# Single changes to a nanobody against a YdhG-like protein

The target was a YdhG-like domain-containing protein from Paracoccaceae: MKAVFATYPVAAQAKFNALREVIFEEAARLEVGALHETLKWGEPAYLTPKSKAGSTIRMAWKEKFPNQCTLFFNCNTDLVERMREAFPSEFHYSGNRAVSLDLATDVPEFPTRALMAMALTYHRNRAAQ

The starting nanobody, numbered sequentially along its chain, was: QVQLQESGGGLVQAGGSLRLSCAASGYTFSNAEFGWYRQAPGKEREFVAAIRDGPTNNYADSVKGRFTISRDNAKNTVYLQMNSLKPEDTAVYYCAALSVTGFGVELYWGQGTQVTVSS

Backbone model:
């Protein structure tokens, strides 16, 4: 994990560490069990394999888009759609799977916590309904 | 289900103060996070302040030092104290709640309360 982060620019590393902290904080608060931090296609990914509560969160910095950090979600979820409607100006949205943040601005804490919390409990919440 | 009702909006002269309230009903919150957003005519909704169970509140740069978010868990109410109001603070103010359910989280919005700051 640290080896992948070291390949990113310093500003991207800082953004990634801030987002990672939110993922772990929300996972603990929502009691979704131990997170599995791994790589998918060479990119950091966060799963809830024991609880099966959440949908996968993947994070990447891409050279093609050097000034932003992108979160990826399963396109079969409604997460990106819900976030675009609720918080249209805090993130950049692409399709139904991508949420991007500018590296130059602070993480928007309330919308970011909402996004991570909904992703980490996505399947548990739907199963209860 | 959660319902949020804002109150305390109105017309105030620049430099004045208002206190907004957001009453939550439908169940008693635990570990819920609340936020205030605002939307001026012709603009996107923008962040103002957020509070959760913890020592740190968050504020937009444009309101730091002037606005204070607080909560009264016994009354299930969140407040936004707005001091030193400016005409650019004119907007509809919305309460938001990120509420923990038994299984996940849900995001709720209030209907909004108008704040108008005259010069």

Every verdict on binding here comes from scoring the interface of a predicted structure, so neither structures nor outcomes were measured.

## T101S

T101, in the nanobody's CDR3, only grazed N125 of the target. When it became serine, predicted affinity fell, and the starting design remained the reference. S101 made no lasting contact, and nearby F103 stopped resting against target R124, although framework F47 gained a backbone hydrogen bond to target E90. Threonine's branched side chain may have helped to shape the loop.

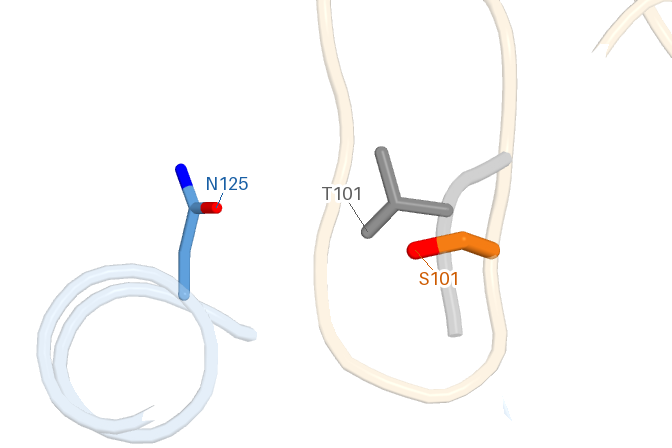
T101S beside target N125, with the old side chain in gray, the new one in orange and the target residue in blue. Only one of the repeated predictions is pictured each time, with dashes for its possible hydrogen bonds; some don't hold up in repeat predictions, and the text doesn't count them.

## G102E

The next CDR3 residue, G102, had no consistent contact with the target. Glutamate here was predicted to boost binding, and this variant became the reference. E102 formed a backbone hydrogen bond to target N125, and the binder's V105 gained one to target T121. In exchange, binder F103 let go of target R124, and binder E106 lost its hydrogen bond to N125. No new salt bridge appeared, so the benefit probably came from a resettled loop more than from the charge.

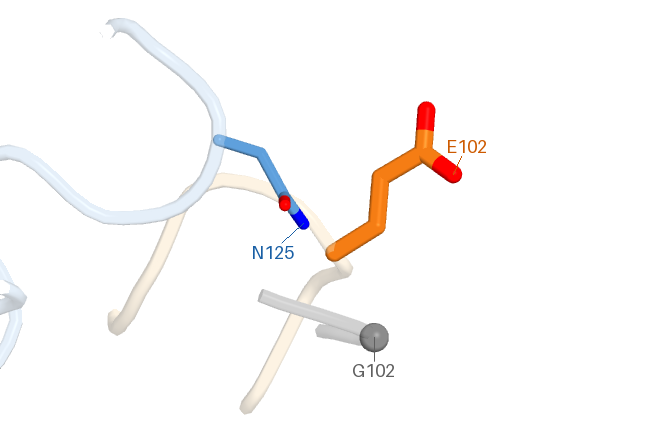
G102E shown with N125 of the target.

## E33Q

In CDR1, E33 lay against target F110 and R113 and formed a salt bridge with the arginine. Glutamine, similar in shape but neutral, made predicted affinity fall sharply. Q33 merely brushed target E26, R29, F110 and R113. Binder R52 found a salt bridge with target E109, but the nanobody lost contacts with target A86, P88 and T121. The likeliest reading is that this arginine-bearing patch needed a negative charge opposite it.

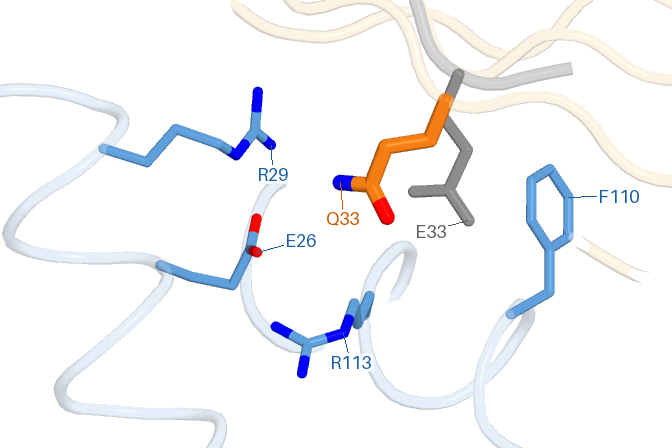
E33Q among target residues E26, R29, F110 and R113.

## R52Y

R52, in CDR2, leaned on target R113, bringing two positive charges close together. The tyrosine variant was superior by the score and became the reference, now carrying R52Y/G102E.

Y52 packed against target E109, F110 and R113 and hydrogen-bonded to the backbone of F110. CDR1 adjusted too: N31 gained a backbone hydrogen bond to target R29, and E33 shifted its packing from F110 and R113 to R29, which brought it near the like charge of target E26. Tyrosine plausibly helped both by removing the repulsion with R113 and by offering a ring and a hydroxyl that fitted the helix, though this change could not separate those effects.

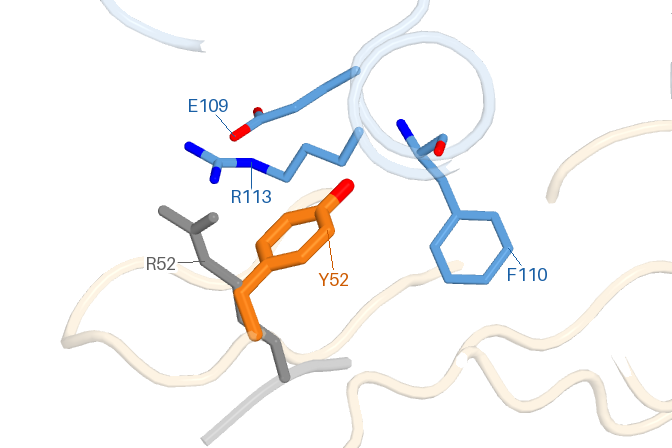
R52Y with target residues E109, F110 and R113.

## G104T

Back in CDR3, G104 made only glancing contact with target T121 and R124. Threonine was predicted to diminish binding greatly and was not kept. T104 settled against target N125, while the binder's E102 and F103 both lost their contacts with that residue and D53 left target R29. Glycine allows backbone angles that other residues adopt poorly, and the loop may have depended on that freedom.

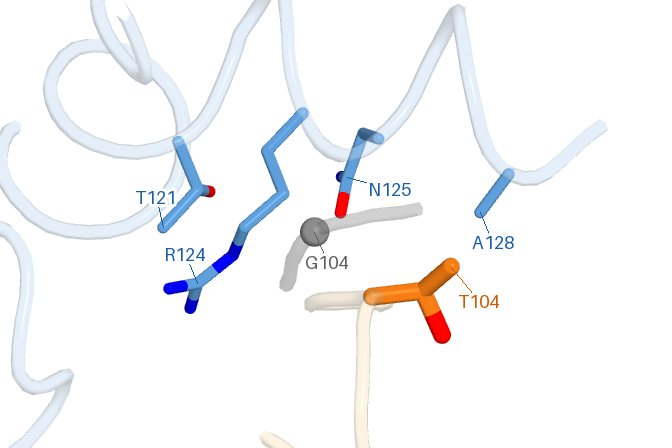
G104T near target residues T121, R124, N125 and A128.

## G104E

Another variant put glutamate in place of the same glycine, at the edge of target T121 and R124. It was far inferior to the reference by the score. The nanobody could not be placed reliably on the target, leaving no new contacts to interpret. Since an unbranched acid also fared badly, the trouble was probably the loss of glycine itself.

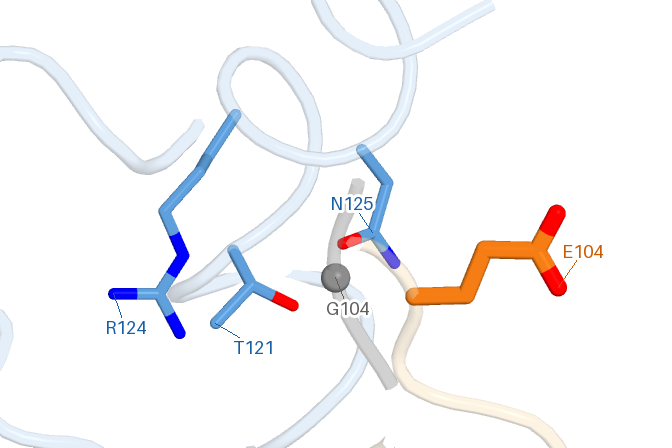
G104E alongside target T121, R124 and N125.

## F34W

F34, in CDR1, was only just within reach of target F110. Enlarging it to tryptophan left predicted affinity about level, and the reference stood. W34 touched F110 just as lightly, suggesting that the extra ring did not reach into the interface.

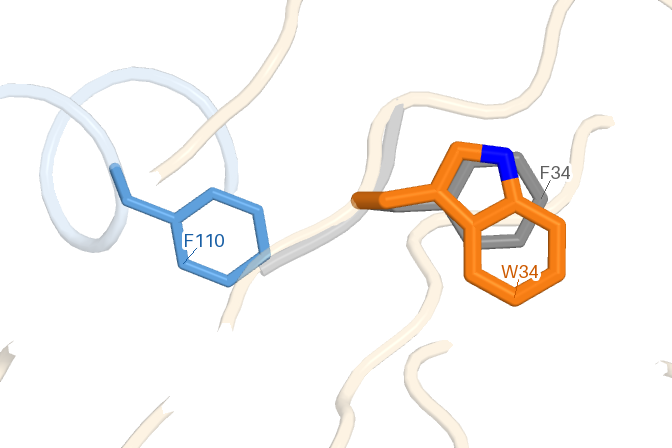
F34W and F110 of the target.

## D53P

D53, in CDR2, rested against target R29. A proline variant scored about the same as the reference and was not adopted. P53 still met R29, and binder E33 regained packing with target R113. Apparently the contact at position 53 did not require a negative charge, and the loop could accept a more constrained backbone.

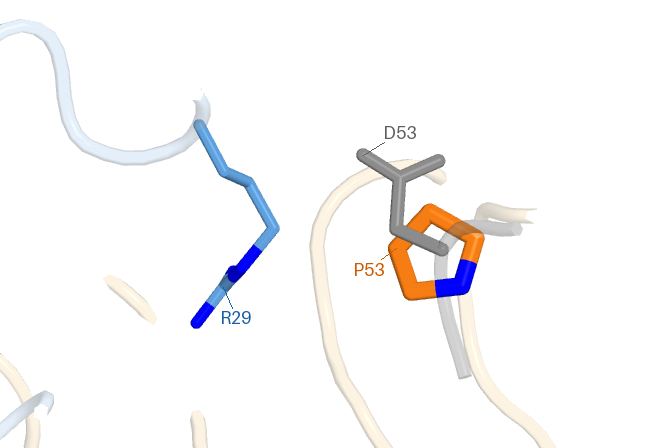
D53P next to target R29.

## V100I

V100, in CDR3, skimmed target R29, L30 and R124. Isoleucine, one carbon larger, was predicted to leave binding essentially unchanged, so valine stayed. I100 did pack more fully against L30, but that small hydrophobic gain seems to have counted for little.

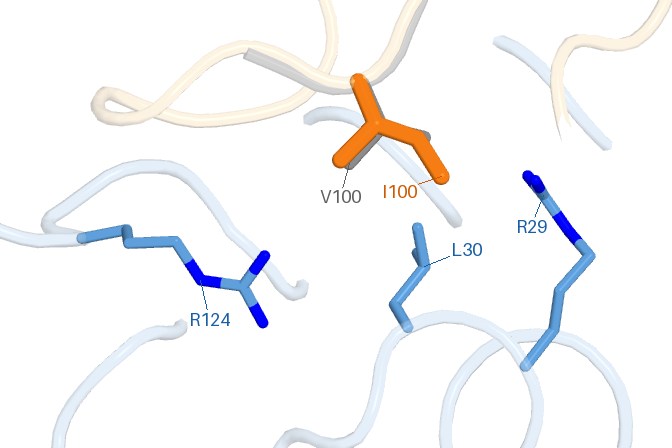
V100I with target R29, L30 and R124.

## A96I

At the base of CDR3, A96 sat against target F110. With isoleucine there, predicted affinity held roughly steady, and the reference was retained. I96 reached both F87 and F110 of the target, and binder L107 picked up target M118. Meanwhile, framework Y37 gave up F110 for packing and a hydrogen bond with target E90. The larger side chain may simply have redistributed contacts around the two aromatic rings.

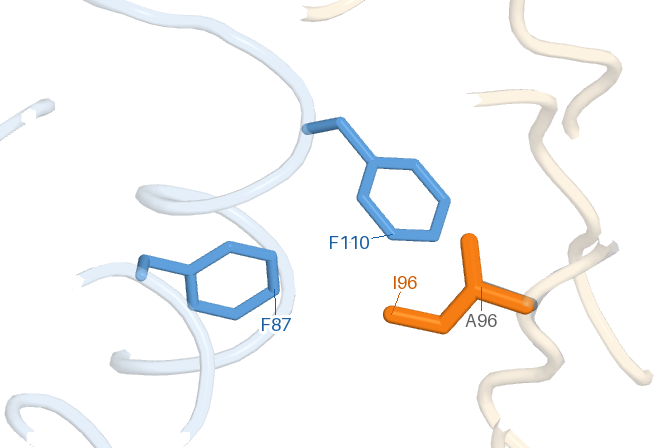
A96I shown with target F87 and F110.

## E102D

E102, introduced earlier in CDR3, held target N125 through a backbone hydrogen bond. Shortening it to aspartate gave a variant on a par with the reference by the score, and glutamate was carried forward. D102 made the same bond, consistent with a backbone interaction that cared little about side-chain length.

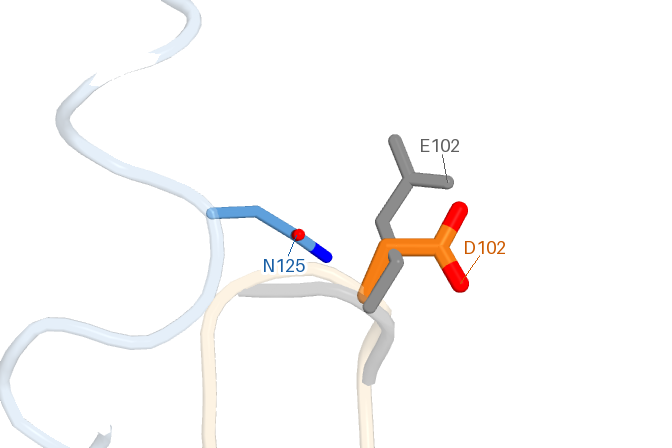
E102D beside N125 of the target.

## G35R

G35, at the end of CDR1, made slight contact with target F110. Predicted affinity fell steeply when arginine replaced it. No trustworthy arrangement of the complex emerged, so the cause can only be inferred. In the reference, several binder side chains already surrounded F110, and a long, charged residue probably found no room among them.

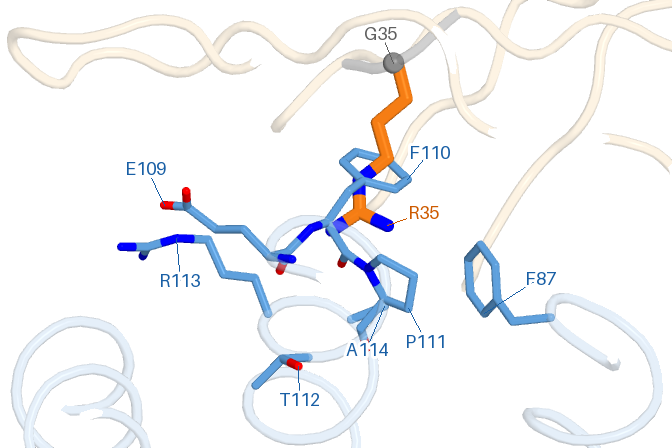
G35R laid onto the reference's pose, with target F87 and residues E109 through A114.

## F103Y

F103, in CDR3, lay against target N125. Tyrosine was predicted to make little difference to binding and was not taken forward. Y103 kept that packing, and framework Y37 gained a hydrogen bond to target E90. The added hydroxyl seemed to be tolerated without finding a partner of its own.

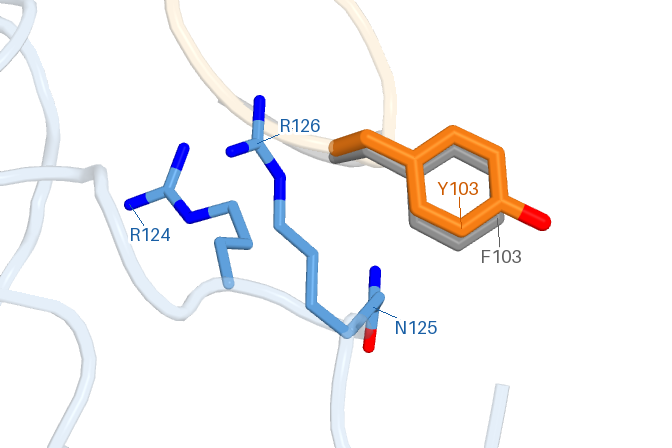
F103Y near target R124, N125 and R126.

## G104K

This variant placed lysine at G104, the CDR3 glycine that lightly touched target T121 and R124. The change was predicted to diminish binding severely. K104 only grazed target N125 and A128. Binder V105 gained contacts with target T121 and N125, and L107 with target F110, but as with threonine, the binder's E102 and F103 lost N125 and its D53 lost target R29. Neutral, acidic and basic replacements had all fared badly, pointing to a need for glycine's small size or flexibility.

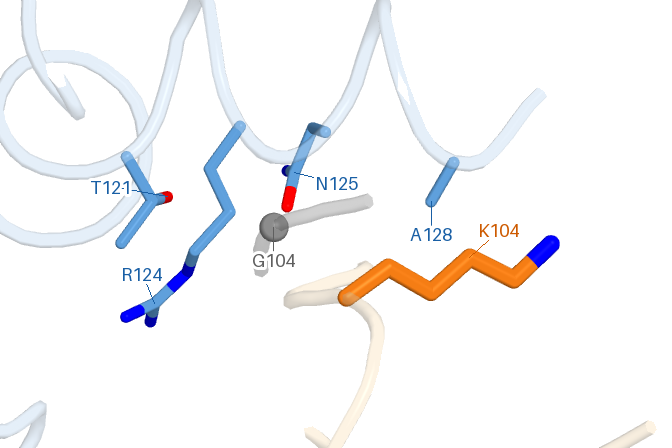
G104K among target T121, R124, N125 and A128.

## L98F

L98, in CDR3, nestled against F110 and A114 on a target helix. The phenylalanine variant was greatly inferior by the score and was set aside. Its position on the target was too uncertain for contacts to be read. Both residues are hydrophobic, so shape was the likely problem: a broad, rigid ring may not have fitted where leucine did.

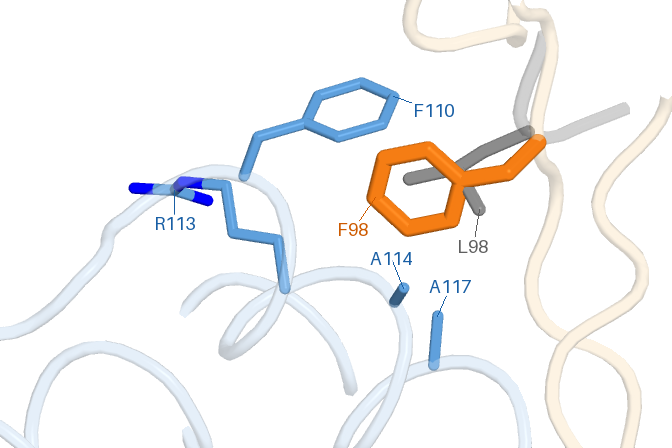
L98F overlaid on the reference's pose, with target F110, R113, A114 and A117.

## The final design: R52Y/G102E

The best design carried R52Y/G102E. Its interface was modelled with confidence, and its predicted affinity had risen far above that of the starting nanobody.

Its sequence was: QVQLQESGGGLVQAGGSLRLSCAASGYTFSNAEFGWYRQAPGKEREFVAAIYDGPTNNYADSVKGRFTISRDNAKNTVYLQMNSLKPEDTAVYYCAALSVTEFGVELYWGQGTQVTVSS

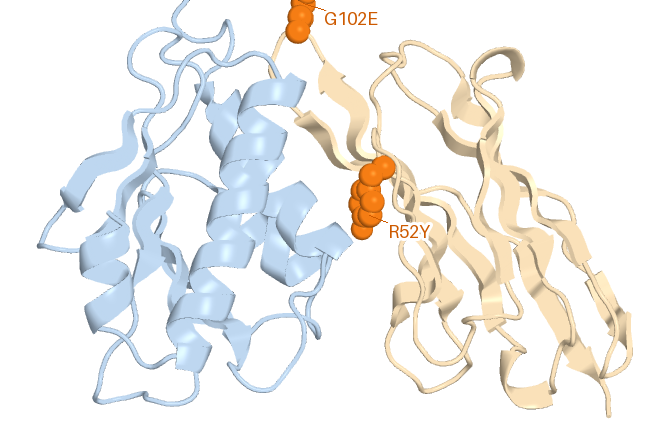
The whole final complex, with the target in pale blue, the nanobody in pale orange and the R52Y/G102E side chains as orange spheres.

## What this target wants from a binder

The predictions favored a close hydrophobic fit around target F110 and F87. The binder's Y37, F47, A50, Y52, A96 and L98 surrounded F110, while Y37, L107 and W109 covered F87. Isoleucine was tolerated at binder position 96, but arginine at 35 and phenylalanine at 98 were changes to avoid.

Opposite target R29 and R113, the models preferred an acid at binder position 33, which ended in a salt bridge with R29, and tyrosine over arginine at 52. Neutralizing that acid was costly, whereas the charge at 53 was dispensable.

Along CDR3, they favored threonine over serine at 101, either glutamate or aspartate at 102 with its backbone bond to target N125, and above all glycine at 104. Binder V105 covered target L30, A117 and M118, and binder E106 paired with target R82, although neither was varied. Extra bulk at 34, 96, 100 or 103 brought no clear predicted benefit, even where it added contacts.